# An antibody Fv against a Paraburkholderia PAAR domain protein

The starting design is an antibody Fv that rests its VH loops on the strands and loops of its target, a PAAR domain-containing protein from Paraburkholderia. All structures and outcomes here are a model's in silico predictions, not measurements.

Target: MPRYDICDGDTTTAGGRVIASRPNDTLRGRAIAYEYDPVWCPKCNTTGQILCATRRYDTGPNMQQAALSGDWCLCKCKPHPLLISRQQESFTS

Starting design: VH: QVQLVQSGAEVKKPGASVKVSCKASGYTFTDYDINWMRQAPGQGLEWMGSIDPNNGETTYADKFQGRVTFTLDTSISTAYMELSRLRSDDTAVYYCARENFLRFYSKDYWGQGTLVTVSS VL: DVVMTQSPLSLPVTLGQPASISCRSSQSSDNSNVPIKLHWYLQKPGQSPQLLIYLASERFSGVPDRFSGSGSGTDFTLKISRVEAEDVGVYYCMQNTNGLATFGQGTKLEIK

A model of the two together, with the target as the first chain:
Amino acid sequence: MPRYDICDGDTTTAGGRVIASRPNDTLRGRAIAYEYDPVWCPKCNTTGQILCATRRYDTGPNMQQAALSGDWCLCKCKPHPLLISRQQESFTS
Amino acid sequence: QVQLVQSGAEVKKPGASVKVSCKASGYTFTDYDINWMRQAPGQGLEWMGSIDPNNGETTYADKFQGRVTFTLDTSISTAYMELSRLRSDDTAVYYCARENFLRFYSKDYWGQGTLVTVSS
Amino acid sequence: DVVMTQSPLSLPVTLGQPASISCRSSQSSDNSNVPIKLHWYLQKPGQSPQLLIYLASERFSGVPDRFSGSGSGTDFTLKISRVEAEDVGVYYCMQNTNGLATFGQGTKLEIK
């Protein structure tokens, strides 16, 4: 099942909002989100972080992995919400 | 450095109540839930429940529902656990711990424990 | 309710030799799309428990690399590649599901 790239403003299964930290790193005009980028979660009133749910290749000591749909929003919600992509054109298989 | 410091040992009679305190330092108290566990002598760890210091929301393990109450005083970064109608099998060391949602709800820092002895 | 079952319950080990501890959950990730979030703790004699490994395989800060965790689904393993005297204590697995935490029974590791 393909997992789609996550961008600034994408949501979570708990109604959260992804806040991409790199505004110039874009996919079709929207900033790409990366692991550890903040995610506001209105359900638990907490700013959480993206954590990648699967292993990805790490090509550098400071490189964070790009977020994909189904990755976690690490906030106080139990269980942790999942990221939802608004676009289904760009993905990793 | 994160530190949780608990109140001292208590000796109680059956039917009484006990209130254990857990004072947190080294982090923003309201950012992380406090969990309570206990360990009877020679036995394993048992989870009692949790409290969210940001809003006071509690979760109690079914076994303790109705007998345990978690409370807070956020002005002094302190959590409390009160267990009522004590029985001899409530004799245990009671622990508080910080729950880290960024580490998948693991209990990353623990208090030193509080021995509660219930005897006639 | 999730039940966590550890094996063995008692583990005598010769200093310098490897050790392995198993933890099994009564619930499978195959029955839900939410993976089991399993953590390992060590309680040294006379001390509070301390976090050792979180999310099955991630070492907590300051934990030596001779400790490793693995597993998925319902079956998880903690390994110590070479047991040292300071590793003596009781090892607990713990999982969190929907805000409820459950510990295994503990595995007492001793130097024989």
């Amino acid at each position: 099942m393909p997992r789609y790239d996550i961008c600034d403003g994408d949501t979570t299964t708990a109604g959260g909002r992804v806040i991409a930290s790199r505004p110039n790193d874009t996919l079709r005009g929207r900033a790409i989100a990366y692991e550890y980028d903040p995610v506001w979660c209105p359900k638990c009133n907490t700013t959480g972080q993206i954590l990648c749910a699967t292993r990805r290749y790490d090509t550098g000591p400071n490189m964070q992995q790009a977020a994909l749909s189904g990755d976690w929003c690490l906030c106080k919600c139990k269980p942790h919400p999942l990221l939802i992509s608004r676009q289904q054109e760009s993905f990793t298989s | 450095q994160v530190q949780l410091v608990q109140s001292g040992a208590e000796v109680k009679k059956p039917g009484a109540s006990v209130k254990v305190s857990c004072k947190a330092s080294g982090y923003t108290f309201t950012d992380y839930d406090i969990n309570w566990m206990r360990q009877a002598p020679g036995q394993g760890l048992e989870w009692m429940g949790s409290i969210d210091p940001n809003n006071g929301e509690t979760t109690y393990a079914d076994k303790f529902q109705g007998r345990v109450t978690f409370t807070l005083d956020t002005s002094i970064s302190t959590a409390y656990m009160e267990l009522s109608r004590l029985r001899s099998d409530d004799t245990a060391v009671y622990y508080c711990a910080r729950e880290n949602f960024l580490r998948f709800y693991s209990k990353d820092y623990w208090g030193q424990g509080t021995l509660v002895t219930v005897s006639s | 309710d999730v039940v966590m079952t550890q094996s063995p319950l008692s583990l005598p080990v010769t200093l310098g030799q490897p050790a392995s501890i198993s933890c099994r959950s009564s619930q499978s990730s195959d029955n839900s799309n939410v993976p089991i979030k399993l953590h390992w703790y060590l309680q040294k004699p006379g001390q509070s428990p301390q976090l050792l490994i979180y999310l099955a395989s991630e070492r907590f800060s300051g934990v030596p690399d001779r400790f490793s965790g693995s597993g998925s689904g319902t079956d998880f393993t903690l390994k110590i590649s070479r047991v040292e005297a300071e590793d003596v204590g009781v090892y607990y697995c713990m999982q969190n599901t929907n805000g409820l935490a459950t510990f295994g029974q503990g595995t007492k590791l001793e130097i024989k």

Numbering runs sequentially along each chain, without an antibody scheme. Binder residues are marked VH or VL; all others belong to the target.

VH Asp33, VH Asp52 and VH Glu99 form salt bridges around target Lys76 and Lys78, while the backbones of VH Thr30 and VH Asp31 hydrogen-bond to Lys76. Alongside, CDR-H3 lays VH Phe101, VH Leu102, VH Phe104 and VH Tyr105 across a surface that includes target Trp72, Leu74 and His80.

## CDR-H3 and the target's lysine loop

Step 1 puts valine in place of VH Tyr105 and glutamate in place of VL Gly99. The tyrosine lies against Lys78 and His80, hydrogen-bonding to His80 and the Cys77 backbone, while the glycine grazes Lys78. The variant scores far below the start, which remains the template, the best design so far. No reliable pose emerges, but valine probably cannot replace the ring's reach or its hydroxyl.

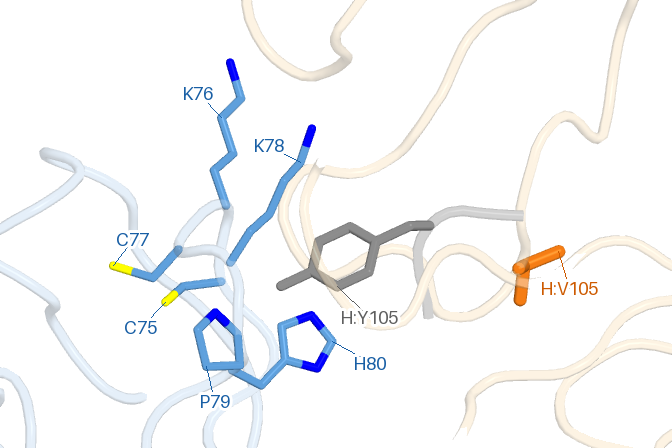
Valine (orange) in place of VH Tyr105 (gray), overlaid on the template's pose near target Cys77, Lys78 and His80 (blue). In every panel, a dashed line is a polar contact in that particular model; only those that persist from model to model count as bonds in the text.

Step 2 tries glutamine in place of the same VH Tyr105, again with glutamate in place of VL Gly99. It scores far below the template, and its placement is uncertain. Hydrogen-bonding ability alone may not substitute for a ring, although the shared VL mutation could contribute to both results.

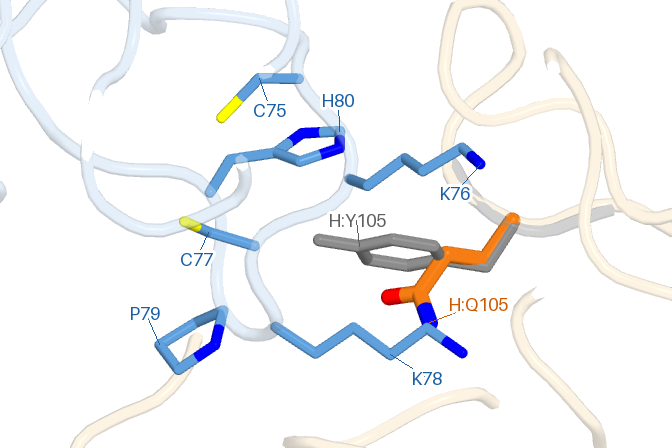
Glutamine in place of VH Tyr105, overlaid on the template's pose beside target Cys75 through His80.

Step 3 places tyrosine in place of VH Glu99, a salt-bridge partner of Lys78, and serine in place of VH Phe101, which covers Thr46, Leu74, Cys75 and Lys76. The pair is expected to hurt greatly. The new contacts are unclear, and losing either the charge or the broad nonpolar face could be responsible.

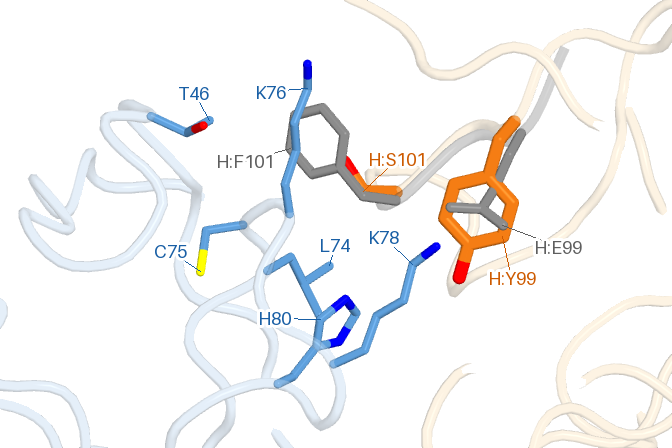
Serine in place of VH Phe101 and tyrosine in place of VH Glu99, overlaid on the template's pose near target Leu74 and Lys78.

Step 4 has lysine in place of VH Tyr105, the ring beside Lys78 and His80, and valine in place of VL Leu55, which has no lasting contact. It scores far below the template, without a dependable pose. Besides removing the ring, lysine may bring unwelcome positive charge toward Lys78.

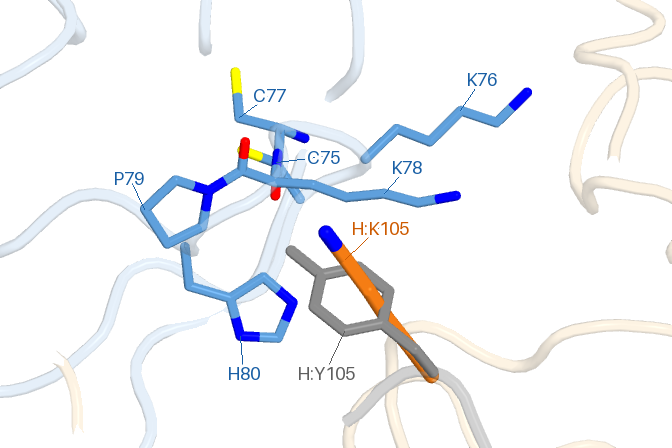
Lysine in place of VH Tyr105, overlaid on the template's pose near target Lys78 and His80.

Step 5 combines threonine in place of that same VH Tyr105 with aspartate in place of VH Ser50, which brushes Lys78. It scores below the template, though less severely than the earlier variants. An acid near Lys78 might partly offset the missing ring, but the pose is too uncertain to tell.

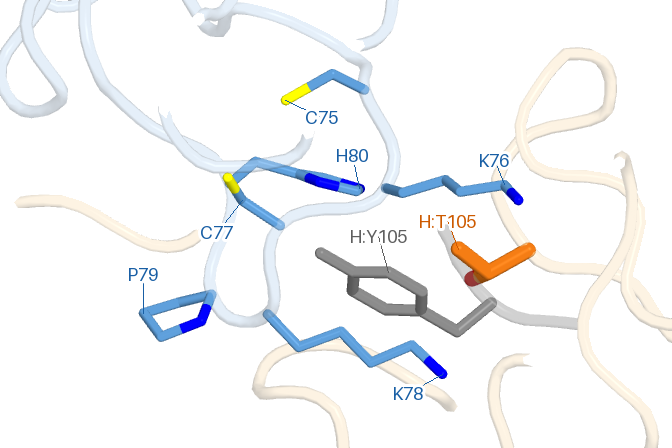
Threonine in place of VH Tyr105, with target Cys77, Lys78 and His80.

Step 6 introduces asparagine in place of VH Tyr32, at the fringe of Lys76, and glutamate in place of VH Phe101, which sits against Leu74 and its neighbors. Together they are expected to hurt badly. No trustworthy pose results; plausibly, a carboxylate is costly to bury where a phenyl ring fits.

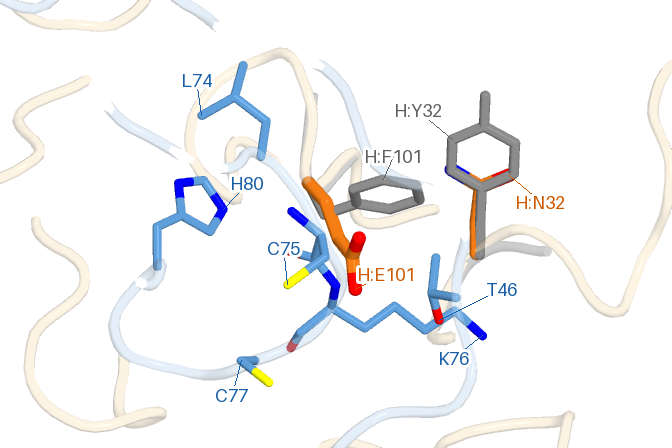
Glutamate in place of VH Phe101 and asparagine in place of VH Tyr32, overlaid on the template's pose near target Thr46, Leu74 and Lys76.

## CDR-H2 and the aromatic center

Step 7 puts aspartate in place of VH Asn54, which lightly meets Asn45 and Lys76, and isoleucine in place of VL Thr97, which makes no consistent contact. The variant scores above the template and replaces it, carrying both mutations forward.

The aspartate only skims Cys44, Asn45 and Lys76, and the isoleucine finds no steady partner. VH Asp52 now packs against Lys76, while VH Asp33 loses its bridge to that lysine and VH Tyr105 releases Cys77 and Lys78. Extra negative charge near Lys76 may help, but neither mutation is tested alone.

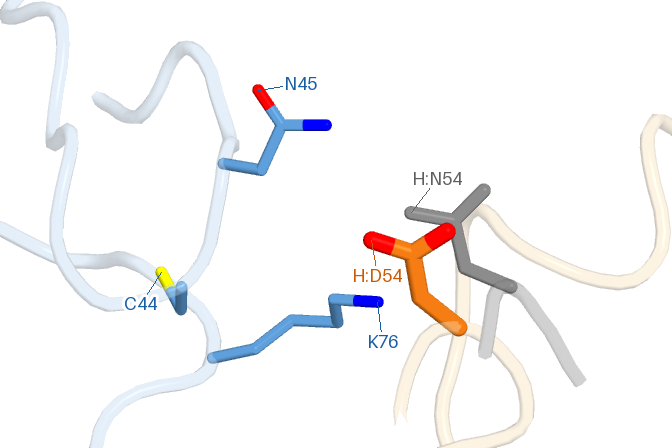
Aspartate in place of VH Asn54, with target Cys44, Asn45 and Lys76.

Step 8 uses isoleucine in place of VH Phe101 and leucine in place of VH Phe104. Both rings touch Leu74, and the second also reaches Leu51, Trp72 and His80. The result scores far below the template and cannot be placed reliably. Both replacements are hydrophobic, which suggests that ring size or flatness matters at one or both sites.

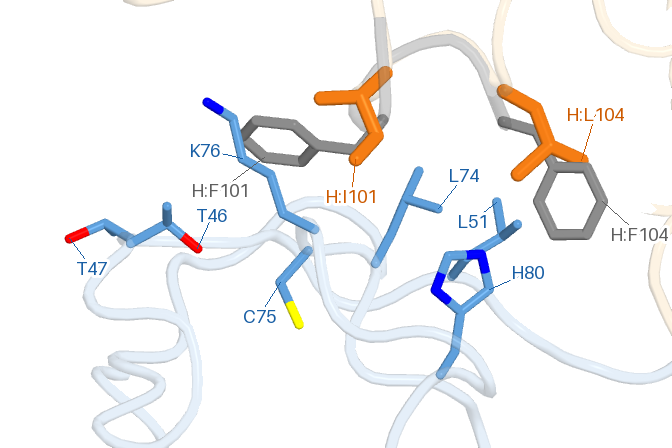
Isoleucine in place of VH Phe101 and leucine in place of VH Phe104, with target Thr46, Leu51, Leu74 and His80.

Step 9 pairs tryptophan in place of VH Glu99, which bridges to Lys78, with isoleucine in place of VL Asn33, which lacks a regular partner. This is expected to hurt greatly. The pose is unresolved, but as in step 3, trading the acid for a bulky ring is a likely cost.

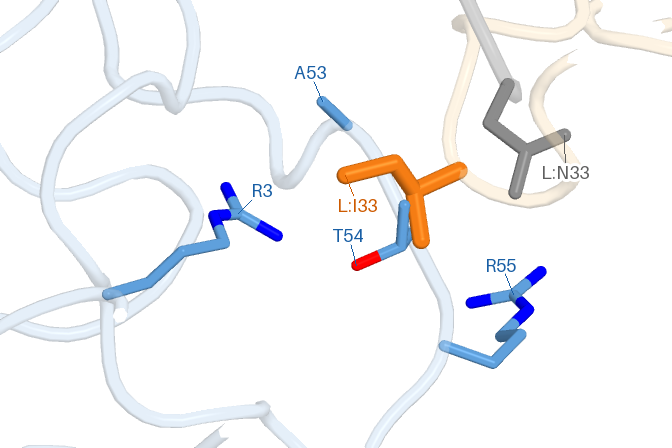
Isoleucine in place of VL Asn33, overlaid on the template's pose near target Arg3, Ala53, Thr54 and Arg55.

Step 10 sets glycine in place of VH Phe104 and threonine in place of VH Tyr105. In this template both rings lie against Leu74 and His80, and the tyrosine hydrogen-bonds to the Cys75 backbone. The variant scores far below the template.

The Fv shifts, leaving glycine in faint contact with Leu74 and threonine with His80. VL Lys37 gains a hydrogen bond to His80, and VH Asp52 loses its packing against Lys76. The new bond apparently cannot make up for so much lost surface.

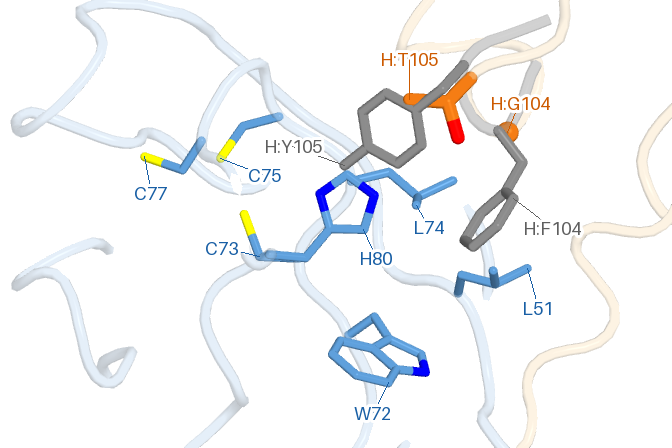
Glycine in place of VH Phe104 and threonine in place of VH Tyr105, with target Trp72, Leu74, Cys75 and His80.

Step 11 tries tyrosine in place of VH Asp54, at the edge of Cys44, Asn45 and Lys76, and histidine in place of VL Ser32, which grazes Ala53. It scores below the template. The tyrosine settles against Cys44 and Asn45, while the histidine holds no contact. Added packing may be worth less here than a charge near Lys76.

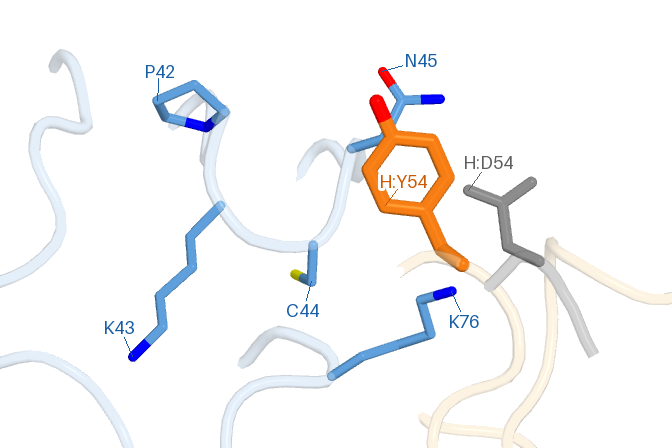
Tyrosine in place of VH Asp54, with target Cys44, Asn45 and Lys76.

Step 12 has aspartate in place of VH Tyr32, which brushes Lys76, and isoleucine in place of VH Phe104, which spans Leu51, Trp72, Leu74 and His80. These mutations are expected to hurt severely. No clear pose emerges, though the result fits a preference for a ring at VH 104.

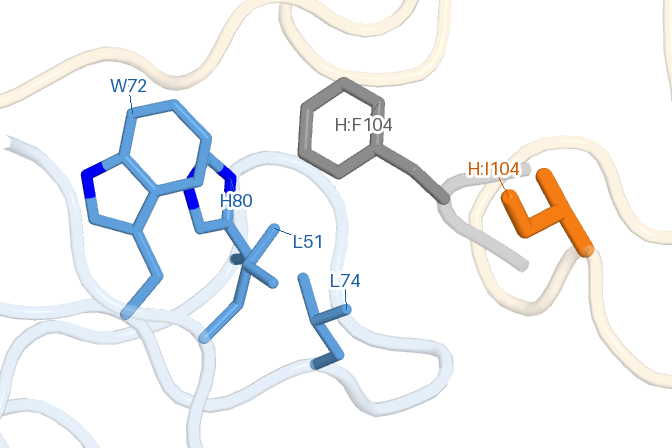
Isoleucine in place of VH Phe104, overlaid on the template's pose near target Leu51, Trp72, Leu74 and His80.

## The VL loops and the surrounding VH contacts

Step 13 puts leucine in place of VL Asp30, which has no stable contact, and methionine in place of VL Leu55, which now just reaches Leu51. The variant scores above the template, and both mutations are kept. Methionine packs against Leu51, while the new leucine remains unengaged. A longer, flexible side chain plausibly fits this nonpolar spot, though removing the aspartate may also contribute.

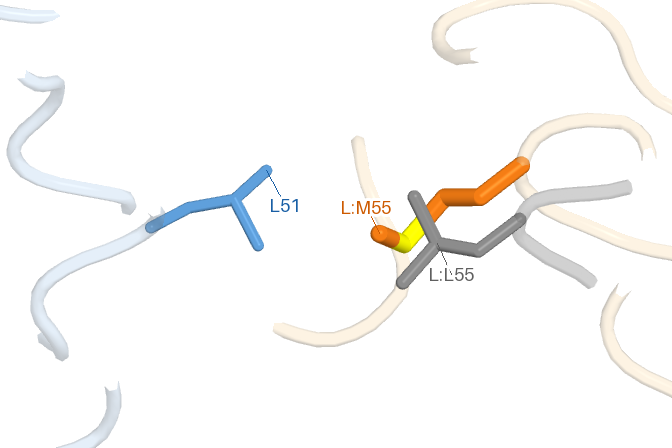
Methionine in place of VL Leu55, with target Leu51.

Step 14 combines histidine in place of VH Leu102, which rests on Gln49, with glycine in place of VH Phe104, now against Trp72, Leu74 and His80. The pair is expected to hurt. Histidine hydrogen-bonds to Gln49, but glycine scarcely reaches Leu74. VH Asp52 loses its Lys76 packing, and VH Asp54 loses a hydrogen bond it makes to Asn45 in this template. The missing ring is the likelier cause.

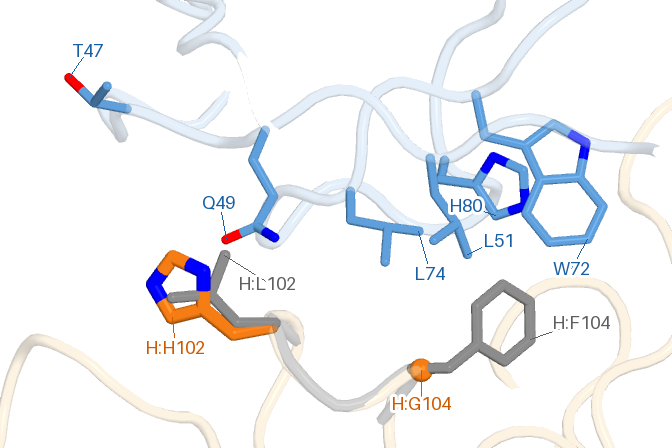
Glycine in place of VH Phe104 and histidine in place of VH Leu102, with target Gln49, Trp72, Leu74 and His80.

Step 15 introduces serine in place of VH Asp52, which both packs and pairs with Lys76, and serine in place of VL Asn31, which skims Thr54. It scores below the template. The VH serine only brushes Lys76, the VL serine has no steady partner, and the VH Asp54 bond to Asn45 disappears. The lost salt bridge probably explains much of the drop.

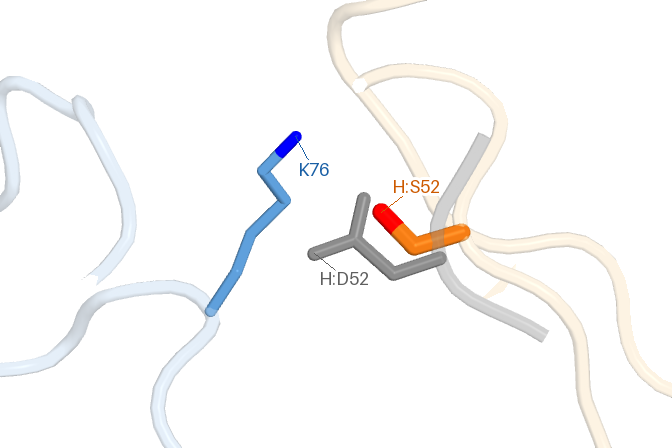
Serine in place of VH Asp52, with target Lys76.

Step 16 uses tryptophan in place of VH Asp33, which bridges to Lys78, and alanine in place of VL Asn31, beside Thr54. It scores about level with the template, so neither is kept. Tryptophan lies along both lysines and hydrogen-bonds to the Lys76 backbone. Alanine makes no lasting contact, and VH Asp54 again releases Asn45. The tryptophan's contacts may roughly repay the lost bridge.

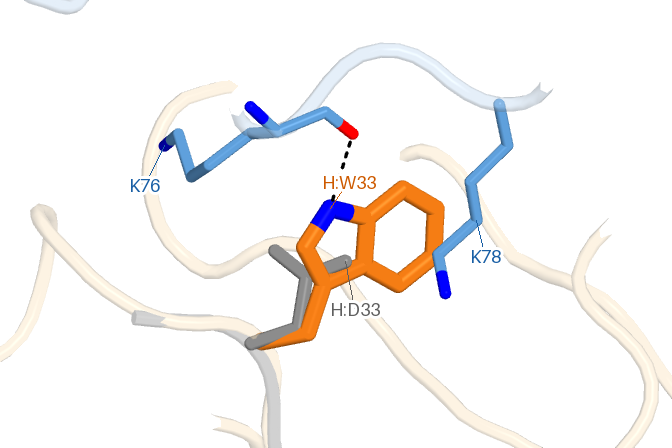
Tryptophan in place of VH Asp33, with target Lys76 and Lys78.

Step 17 sets phenylalanine in place of VH Lys107, which has no regular contact, and arginine in place of VL Ile36, which leans on Trp72. The pair is expected to help, and both mutations enter the template.

Arginine forms a salt bridge with Glu35, packs against Leu51 and hydrogen-bonds to the Cys52 backbone, while the phenylalanine stays unengaged. VL Asn98 gains packing against Pro79, although VH Asp52 loses its Lys76 packing and VH Asp54 its Asn45 bond. Arginine's long stem and charged tip seem suited to this mixed surface, but its effect is not isolated.

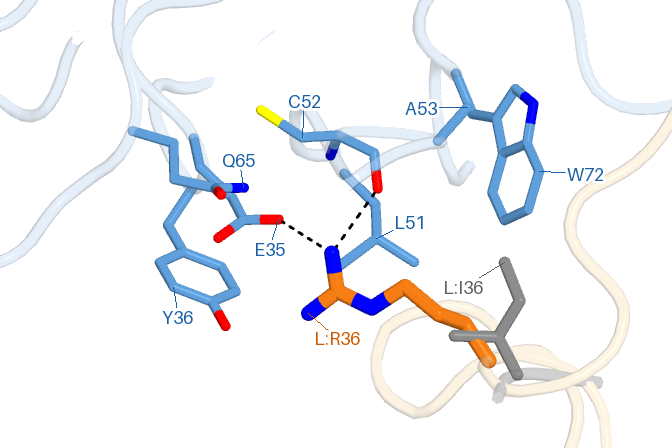
Arginine in place of VL Ile36, with target Glu35, Leu51, Cys52 and Trp72.

Step 18 tries asparagine in place of VH Asp31, now only grazing Lys76, and glutamine in place of VH Leu102, which rests on Gln49. Predicted binding is essentially unchanged, and the template stands. Asparagine keeps the faint contact, while the glutamine residue packs against Gln49 and adds a backbone hydrogen bond to it. Both positions appear to tolerate these substitutions.

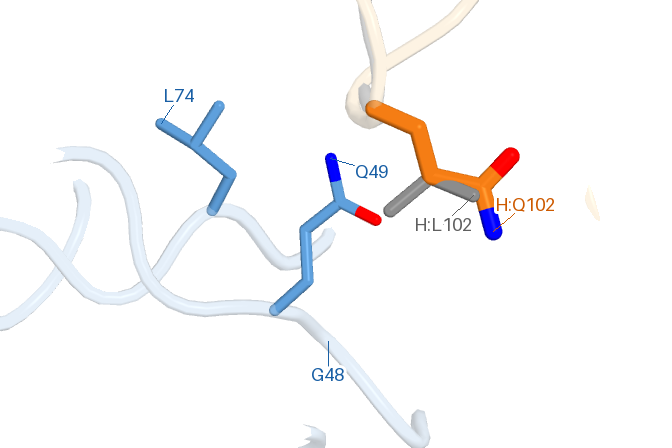
Glutamine in place of VH Leu102, with target Gly48, Gln49 and Leu74.

## The whole interface

The best design is the template from step 17, which carries the mutations of steps 7, 13 and 17. It scores far above the start, and its interface is predicted with moderate confidence.

Final design: VH: QVQLVQSGAEVKKPGASVKVSCKASGYTFTDYDINWMRQAPGQGLEWMGSIDPDNGETTYADKFQGRVTFTLDTSISTAYMELSRLRSDDTAVYYCARENFLRFYSFDYWGQGTLVTVSS VL: DVVMTQSPLSLPVTLGQPASISCRSSQSSLNSNVPRKLHWYLQKPGQSPQLLIYMASERFSGVPDRFSGSGSGTDFTLKISRVEAEDVGVYYCMQNINGLATFGQGTKLEIK

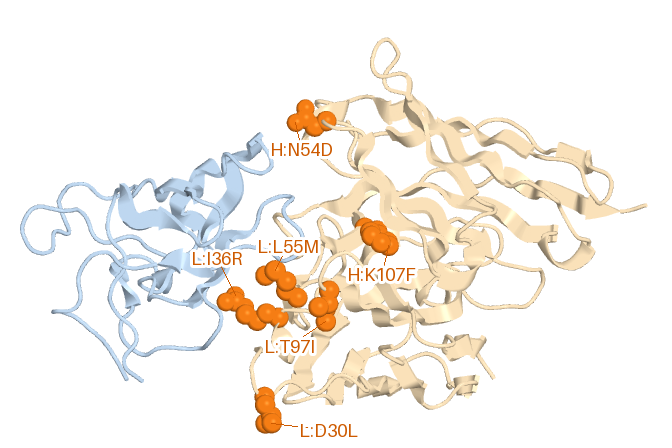
The final complex, with the target pale blue, the binder pale orange and side chains that differ from the start as orange spheres.

The predictions favor an aromatic center: phenylalanines at VH 101 and 104 and tyrosine at VH 105, spread over target Trp72, Leu74 and His80. They also favor acids facing the target's lysines, with VH Glu99 at Lys78, and VH Asp52 and probably VH Asp54 at Lys76. On VL, the preferred designs have long side chains, with methionine at 55 reaching target Leu51 and arginine at 36 reaching target Glu35. There appears to be room for tryptophan at VH 33 and glutamine at VH 102.

Because every mutation comes paired with another, these assignments are inferences. The predictions argue against replacing the central rings with small, aliphatic, polar or charged side chains, and against giving up the acids at VH 52, 54 and 99.